# Shaping a minibinder for a Pedobacter response regulator

A surface that mixes greasy side chains, positive charges and exposed backbone poses a chemical problem. Covering the hydrophobic parts is generally favorable, but each polar group that loses its water needs a new partner. The target here, a response regulator from Pedobacter (possibly just one domain of it), has such a surface.

Target sequence: MKKILIIGTNEPIVKTIARLIEKNGQFIAETATNITEALQTCEQHALCLILIGAGINEADEQQFMQFLKTDYPNIPVIRHYGGGSGLLYAEIHQALGTLPQP

The binder has 74 residues and three helices, and it starts as: SLSAEERERLAEERDRRYFRAEAEGDARRIKALRARGGEGRREAERRVRVNEEALKHMVSEEQVRFYREMVRRV

All structures and binding effects described here are predicted by computation, and none has been measured. Each design is made from the incumbent, the best design so far, and is compared with it. Mutations carry forward only when their design becomes the incumbent.

## The middle of the binding face

What happens when the binder changes glutamate 22 to lysine, aspartate 26 to threonine, valine 50 to leucine and methionine 58 to alanine?

The modelled interface deteriorates sharply. In the incumbent's first helix, Glu22 hydrogen-bonds to target His80 and the backbone of target Leu88, and both Glu22 and Asp26 lie against target Leu87. Binder Val50, in the second helix, meets target Gln94, while Met58 in the following loop rests on target Tyr89. The variant cannot be placed reliably. Lysine cannot accept hydrogen bonds as glutamate does, which is a plausible cause, but any of the four mutations could contribute.

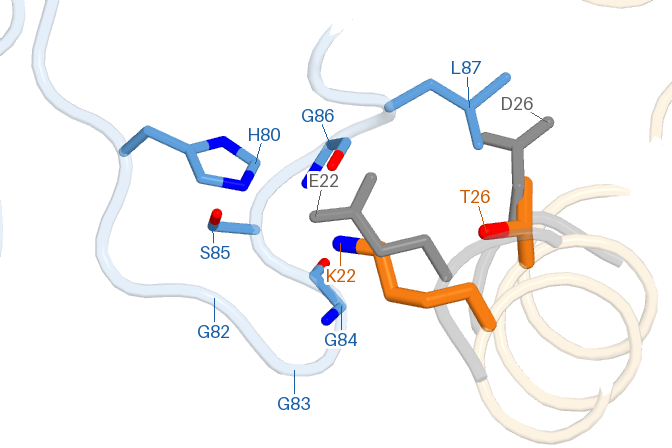
Glutamate 22 to lysine and aspartate 26 to threonine are overlaid on the earlier pose near target His80 and Leu87, with old side chains gray, new ones orange and target residues blue. Here and below, any dashes link polar atoms that lie close in one sampled model; the text follows the consensus of the predictions, so the two can differ.

How does the binder respond to changing tyrosine 18 to histidine in its first helix?

Its modelled interface deteriorates. Binder Tyr18 lies against target Thr16 and Leu20 and hydrogen-bonds to target His80. With histidine, the binding arrangement becomes uncertain. The smaller, more polar ring probably cannot both cover that patch and reach the hydrogen-bond partner.

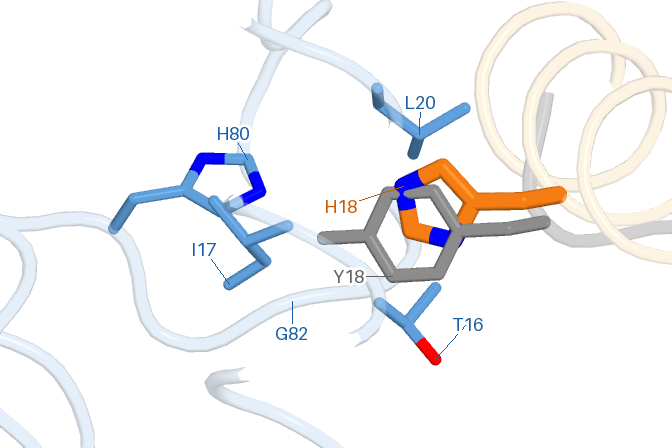
Tyrosine 18 to histidine is shown with target Thr16, Ile17, Leu20 and His80.

At the same position, what about tyrosine 18 to glutamate?

This brings a large deterioration of the modelled interface, and no dependable binding geometry emerges. Glutamate can accept hydrogen bonds, but it substitutes a charge for the ring that covers target Thr16 and Leu20. Together, the two replacements suggest that tyrosine's size and nonpolar surface matter here.

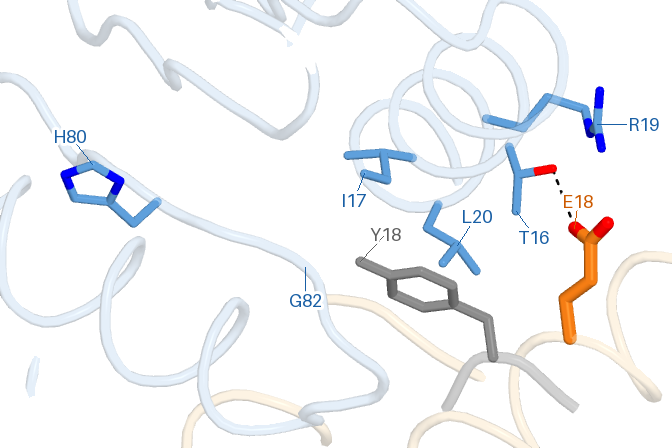
Tyrosine 18 to glutamate appears among target Thr16, Arg19, Leu20 and His80.

What follows from changing asparagine 51 to lysine in the binder's second helix?

The modelled interface deteriorates severely. Binder Asn51 sits against target Leu87, whereas the lysine variant has no trustworthy placement. A compact, neutral amide may fit beside that leucine in a way that a long, charged side chain cannot.

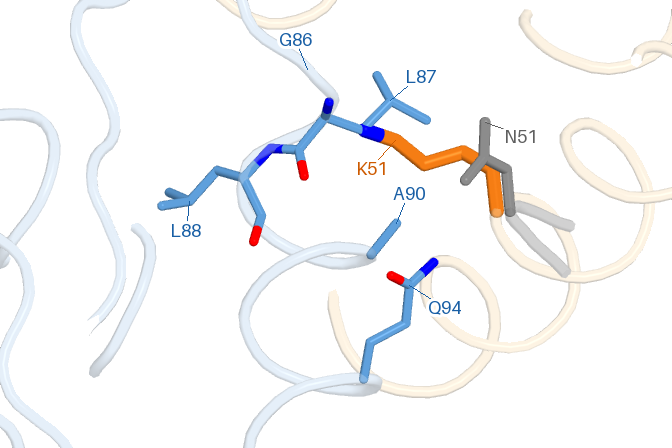
Asparagine 51 to lysine is superimposed on the earlier pose beside target Leu87, Ala90 and Gln94.

## The helix ends and the adjoining loop

Near the end of the second helix, what does lysine 56 to phenylalanine do?

It leaves the modelled interface essentially unchanged. Neither residue makes a lasting contact with the target, so the new aromatic ring apparently has nothing to cover. The binder keeps Lys56.

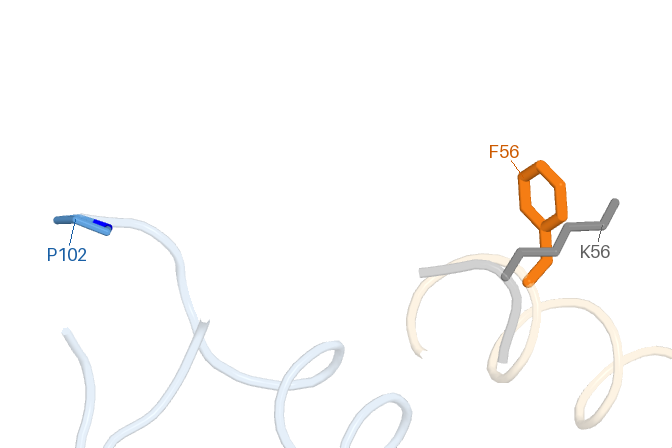
Lysine 56 to phenylalanine is drawn with target Pro102.

How does arginine 29 to serine, late in the first helix, fare?

The modelled interface holds about level. Binder Arg29 hydrogen-bonds to the backbone of target Gly84, which the shorter serine only grazes. Elsewhere, binder Met58 gains contact with target Phe27, and binder Glu22 no longer leans on target Leu87. Either the hydrogen bond contributes little or these shifts offset its loss. Arg29 stays.

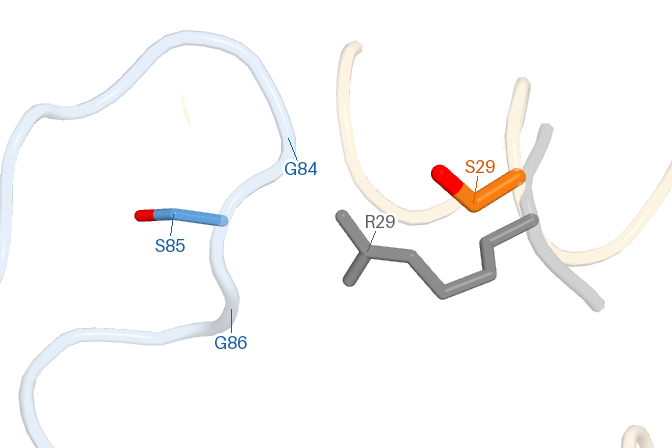
Arginine 29 to serine is shown beside target Gly84, Ser85 and Gly86.

Early in that helix, what is the effect of glutamate 8 to tyrosine?

There is no clear change in the modelled interface. Binder Glu8 forms a salt bridge with target Arg19, and tyrosine gives this up without finding a stable partner. The bridge seems dispensable, perhaps because binder Asp15 also pairs with that arginine.

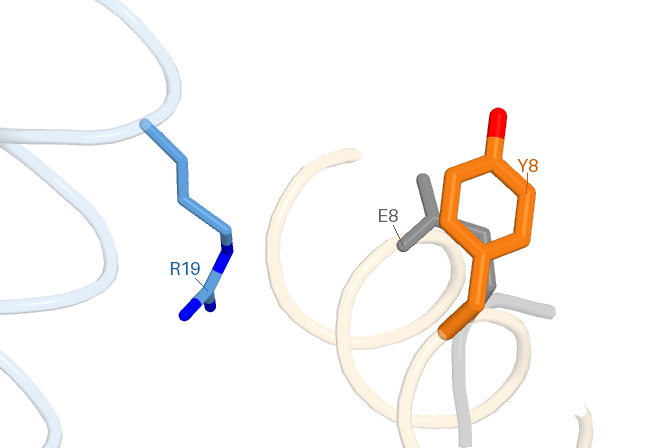
Glutamate 8 to tyrosine appears with target Arg19.

What comes of reversing a charge in the second helix, with glutamate 53 to lysine?

The modelled interface stays much as it is. Binder Glu53 only brushes target Pro100, and lysine has no persistent contact, which may explain why either charge is tolerated. Binder Val50 also loses its contact with target Gln94, at no evident cost.

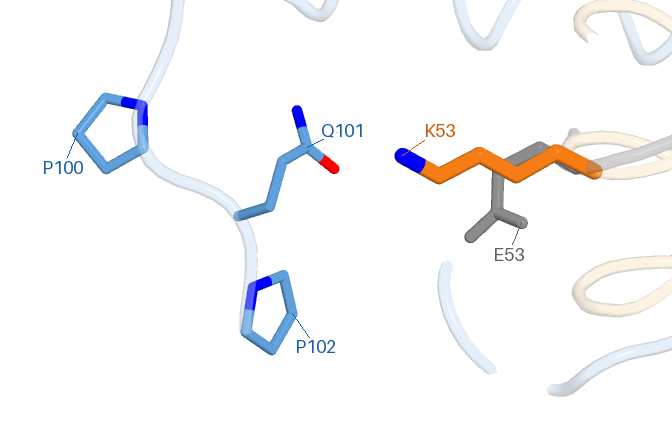
Glutamate 53 to lysine is drawn near target Pro100, Gln101 and Pro102.

In the binder's loop, how does methionine 58 to valine turn out?

Here the modelled interface deteriorates. Binder Met58 rests on the ring of target Tyr89, and with valine the binder's position becomes doubtful. Methionine is long and flexible, with a sulfur that suits aromatic rings. Valine is hydrophobic too, but probably lacks the reach, as might the alanine tried earlier alongside other mutations.

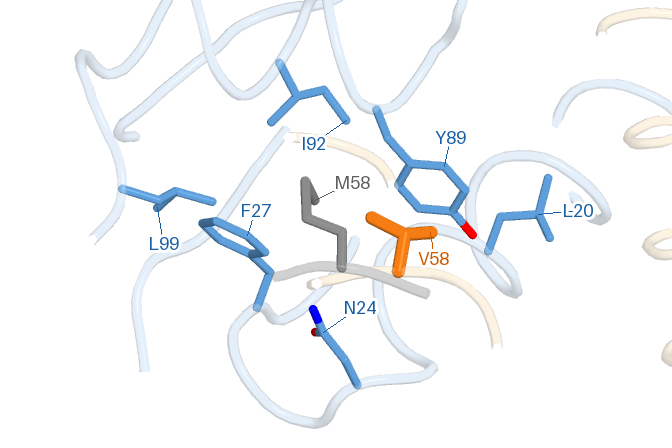
Methionine 58 to valine is laid over the earlier pose near target Leu20, Phe27 and Tyr89.

One residue earlier, what results from histidine 57 to glutamate?

The modelled interface is about as good as before. Binder His57 touches target Leu99 and Pro100 and makes a backbone hydrogen bond to target Gln26. Glutamate loses the nonpolar contacts but keeps that bond and adds another from its backbone to target Asn24. Backbone bonding needs no particular side chain, which may account for the tolerance. His57 remains in the incumbent.

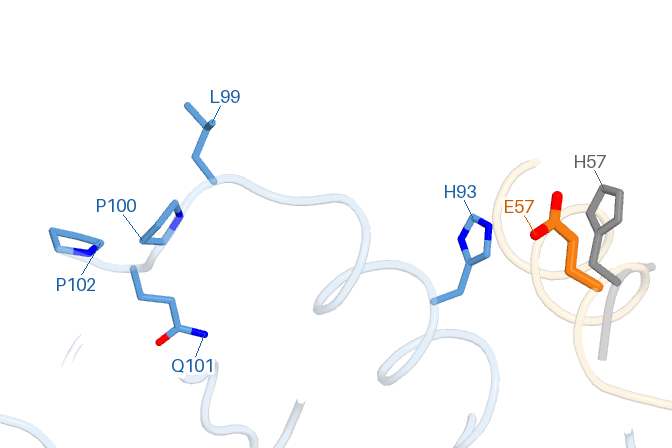
Histidine 57 to glutamate is shown with target His93, Leu99 and Pro100.

## Opposite the target's Arg19 and Lys23

What happens when the binder's first helix changes aspartate 15 to glutamate?

The modelled interface improves, and this design becomes the incumbent. Binder Asp15 forms a salt bridge with target Arg19 and touches target Leu20. Glu15 keeps both interactions, lies along Arg19 and adds a salt bridge to target Lys23. The extra methylene group probably lets the same negative charge reach both basic residues. The gain comes even though binder Val50 loses contact with target Gln94.

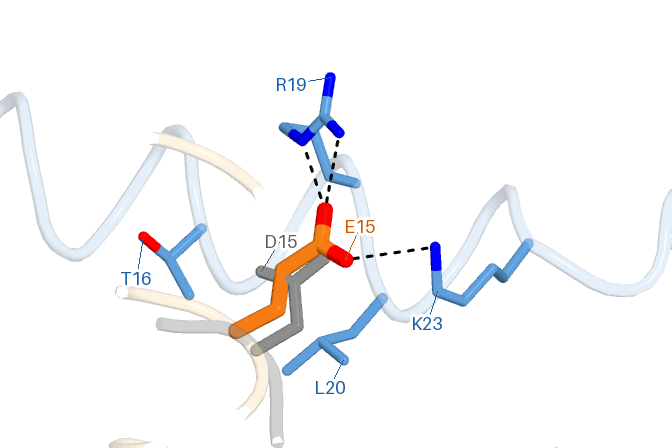
Aspartate 15 to glutamate appears with target Arg19, Leu20 and Lys23.

With Glu15 in place, how does the binder take to glutamate 12 to tryptophan?

The result is a deterioration of the modelled interface. Binder Glu12 skims target Arg19, and tryptophan makes only glancing contact with Arg19 and target Lys23. These faint contacts do not explain the result, though removing a negative charge near a basic patch may play a part.

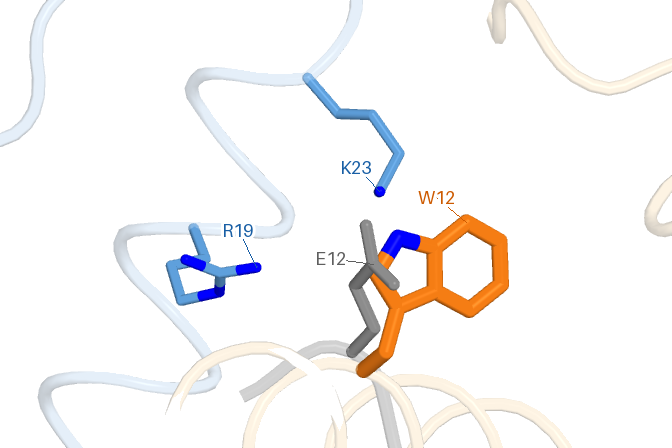
Glutamate 12 to tryptophan is drawn beside target Arg19 and Lys23.

What is the combined effect of glutamate 8 to alanine, alanine 11 to lysine, arginine 14 to methionine and arginine 28 to valine, all in the first helix?

Together they make the modelled interface deteriorate. In the incumbent, Glu8 pairs with target Arg19 and Ala11 lies against it, while binder Arg14 and Arg28 graze target Thr16 and Gly83, respectively. The variant's placement is unreliable. Binder Lys11 might repel target Arg19, but this design does not isolate that mutation.

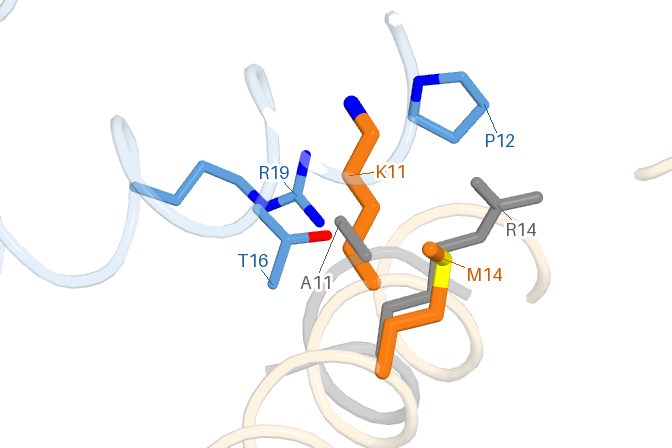
Arginine 14 to methionine and alanine 11 to lysine are shown near target Pro12, Thr16 and Arg19.

## Along the first and second helices

In the second helix, what does alanine 54 to threonine bring?

It makes little difference to the modelled interface. The incumbent's Ala54 sits against target Ala90, whereas threonine meets target Tyr89 and His93. The slightly larger side chain seems to trade one contact for others of similar worth, and Ala54 is retained.

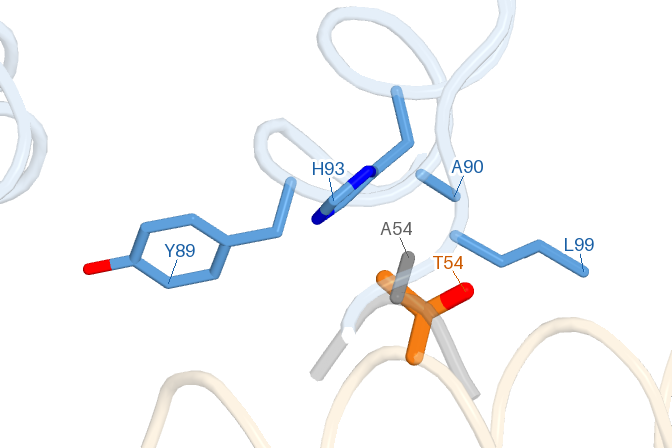
Alanine 54 to threonine appears with target Tyr89, Ala90 and His93.

About two turns earlier, how does arginine 47 to histidine compare?

The modelled interface neither clearly improves nor deteriorates. Binder Arg47 only brushes target Ser85 and Gly86, and histidine makes no regular contact, so there is probably little to lose here.

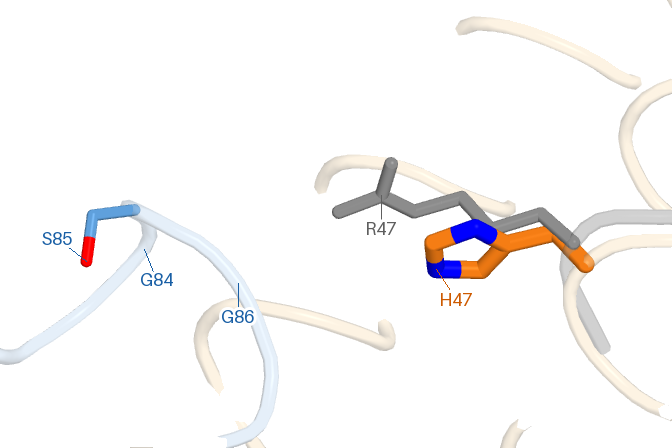
Arginine 47 to histidine is drawn near target Gly84, Ser85 and Gly86.

What happens with alanine 11 to glutamate and arginine 14 to glutamine in the first helix, plus arginine 41 to alanine and histidine 57 to tyrosine in the second?

This combination improves the modelled interface, and all four mutations enter the incumbent. Binder Glu11 keeps alanine's contact with target Arg19 and adds a salt bridge. Binder Gln14 hydrogen-bonds to the same arginine, where Arg14 merely grazes target Thr16. Binder Tyr57 preserves the backbone hydrogen bond to target Asn24 that His57 makes in the outgoing incumbent, and also lies against target His93. Binder position 41 has no stable contact before or after.

Elsewhere, binder Val50 regains target Gln94, binder Glu8 loses its bridge to target Arg19, and binder Glu15 stops lying along that arginine while still pairing with its charge. Better charge matching and added aromatic contact are both plausible explanations, but no single mutation can be credited.

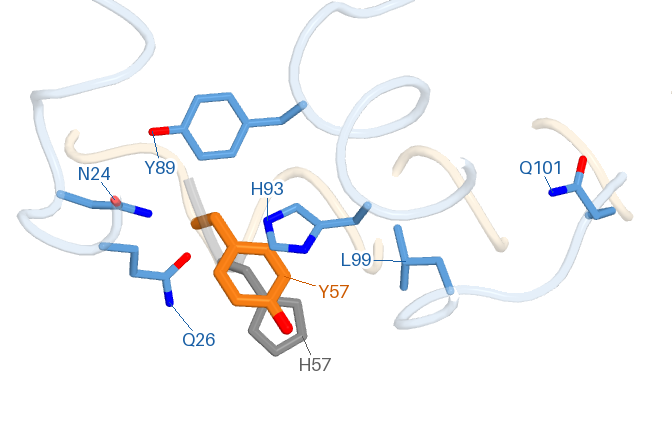
Histidine 57 to tyrosine is shown among target Asn24, Gln26, Tyr89 and His93.

How does the first helix respond to glutamate 11 to leucine, glutamate 15 to lysine, alanine 21 to valine and glutamate 22 to proline?

The modelled interface deteriorates greatly, leaving no credible binding arrangement. The mutations remove the acids that pair with target Arg19 and Lys23. They also remove binder Glu22, which touches target Leu87 and Leu88 and hydrogen-bonds to target His80 and the Leu88 backbone. Binder Ala21 has no consistent contact to lose. Charge repulsion and a helix distorted by proline could both contribute, but their effects cannot be separated.

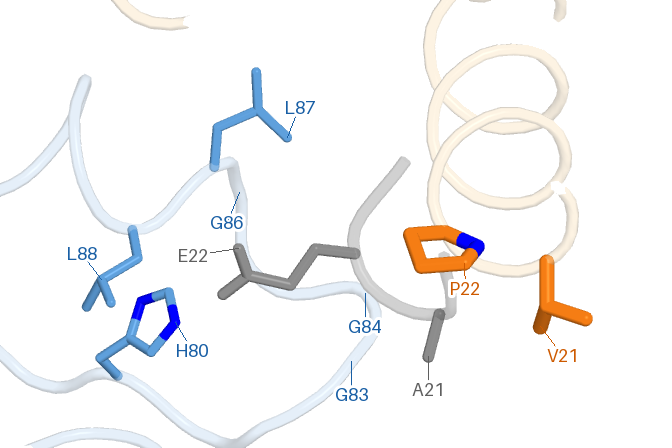
Glutamate 22 to proline and alanine 21 to valine are overlaid on the earlier pose near target His80, Leu87 and Leu88.

## The third helix

What comes of glutamine 63 to proline, near the start of the binder's third helix?

The modelled interface improves greatly, and Pro63 joins the incumbent. Neither residue has a sustained contact with the target, so contacts do not explain the gain. Proline restricts the backbone and is often well accommodated in a helix's first turn. It may steady the neighboring binder loop that carries Met58 and Val59, although this is only an inference.

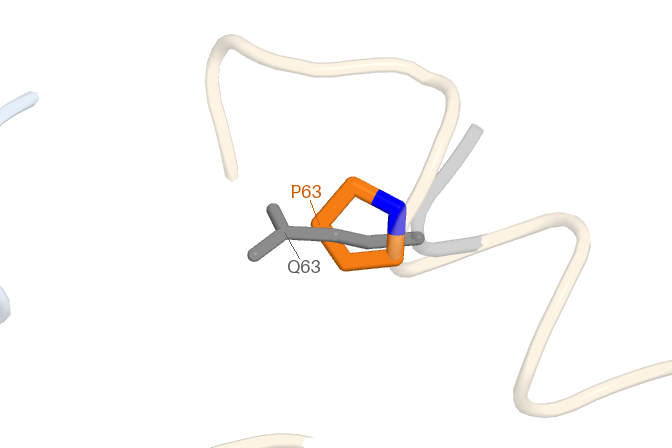
Glutamine 63 to proline is shown with no target residue near enough to draw.

A turn farther along, what does tyrosine 67 to valine do?

It causes a steep deterioration of the modelled interface. Binder Tyr67 reaches target Leu87, while the valine variant cannot be positioned with confidence. Valine is probably too short to span the gap, and its branched side chain is also less suited to a helix.

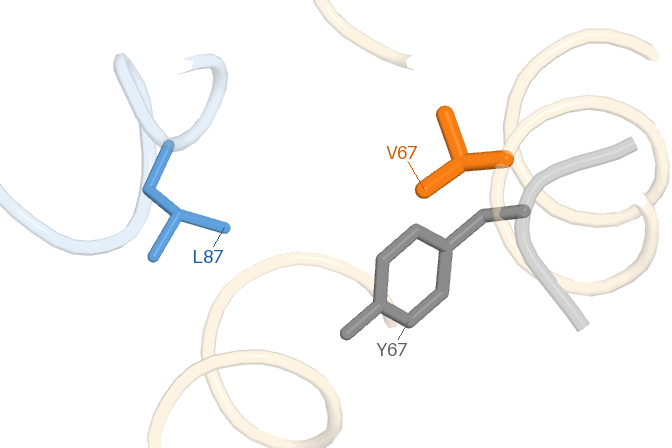
Tyrosine 67 to valine appears beside target Leu87.

## The whole interface

The best design overall combines aspartate 15 to glutamate, alanine 11 to glutamate, arginine 14 to glutamine, arginine 41 to alanine, histidine 57 to tyrosine and glutamine 63 to proline. Its modelled interface is greatly improved over the starting one and is predicted with confidence.

Final sequence: SLSAEERERLEEEQERRYFRAEAEGDARRIKALRARGGEGAREAERRVRVNEEALKYMVSEEPVRFYREMVRRV

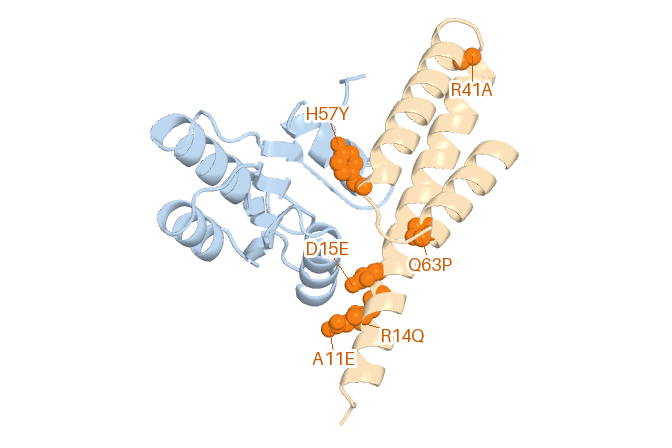
The whole final complex shows the target in pale blue and the binder in pale orange, with side chains that differ from the start as orange spheres.

Opposite target Arg19 and Lys23, the predictions favor negative charge with enough reach. Glutamate at binder position 15 has direct support, while Glu11 and Gln14 are supported as part of a group. The same group supplies binder Tyr57, which finally lies against target Gln26, Tyr89 and His93.

Over the nonpolar patches, the predictions favor large side chains: binder Tyr18 across target Thr16, Ile17 and Leu20 with a hydrogen bond to His80, binder Met58 on target Tyr89, and binder Tyr67 on target Leu87. Compact, neutral Asn51 in the binder also suits that leucine. Binder Glu22 offers hydrogen bonds to target His80 and the Leu88 backbone and looks worth keeping, though it is never mutated alone. Away from the contact surface, proline is strongly favored at binder position 63.

Binder positions 8, 29, 47, 53, 54 and 56 tolerate the single replacements tried, without gain. The predictions argue against shortening binder residues 18, 58 or 67, placing lysine at 51 or tryptophan at 12, and combining mutations that strip acidic side chains from the first helix's binding face.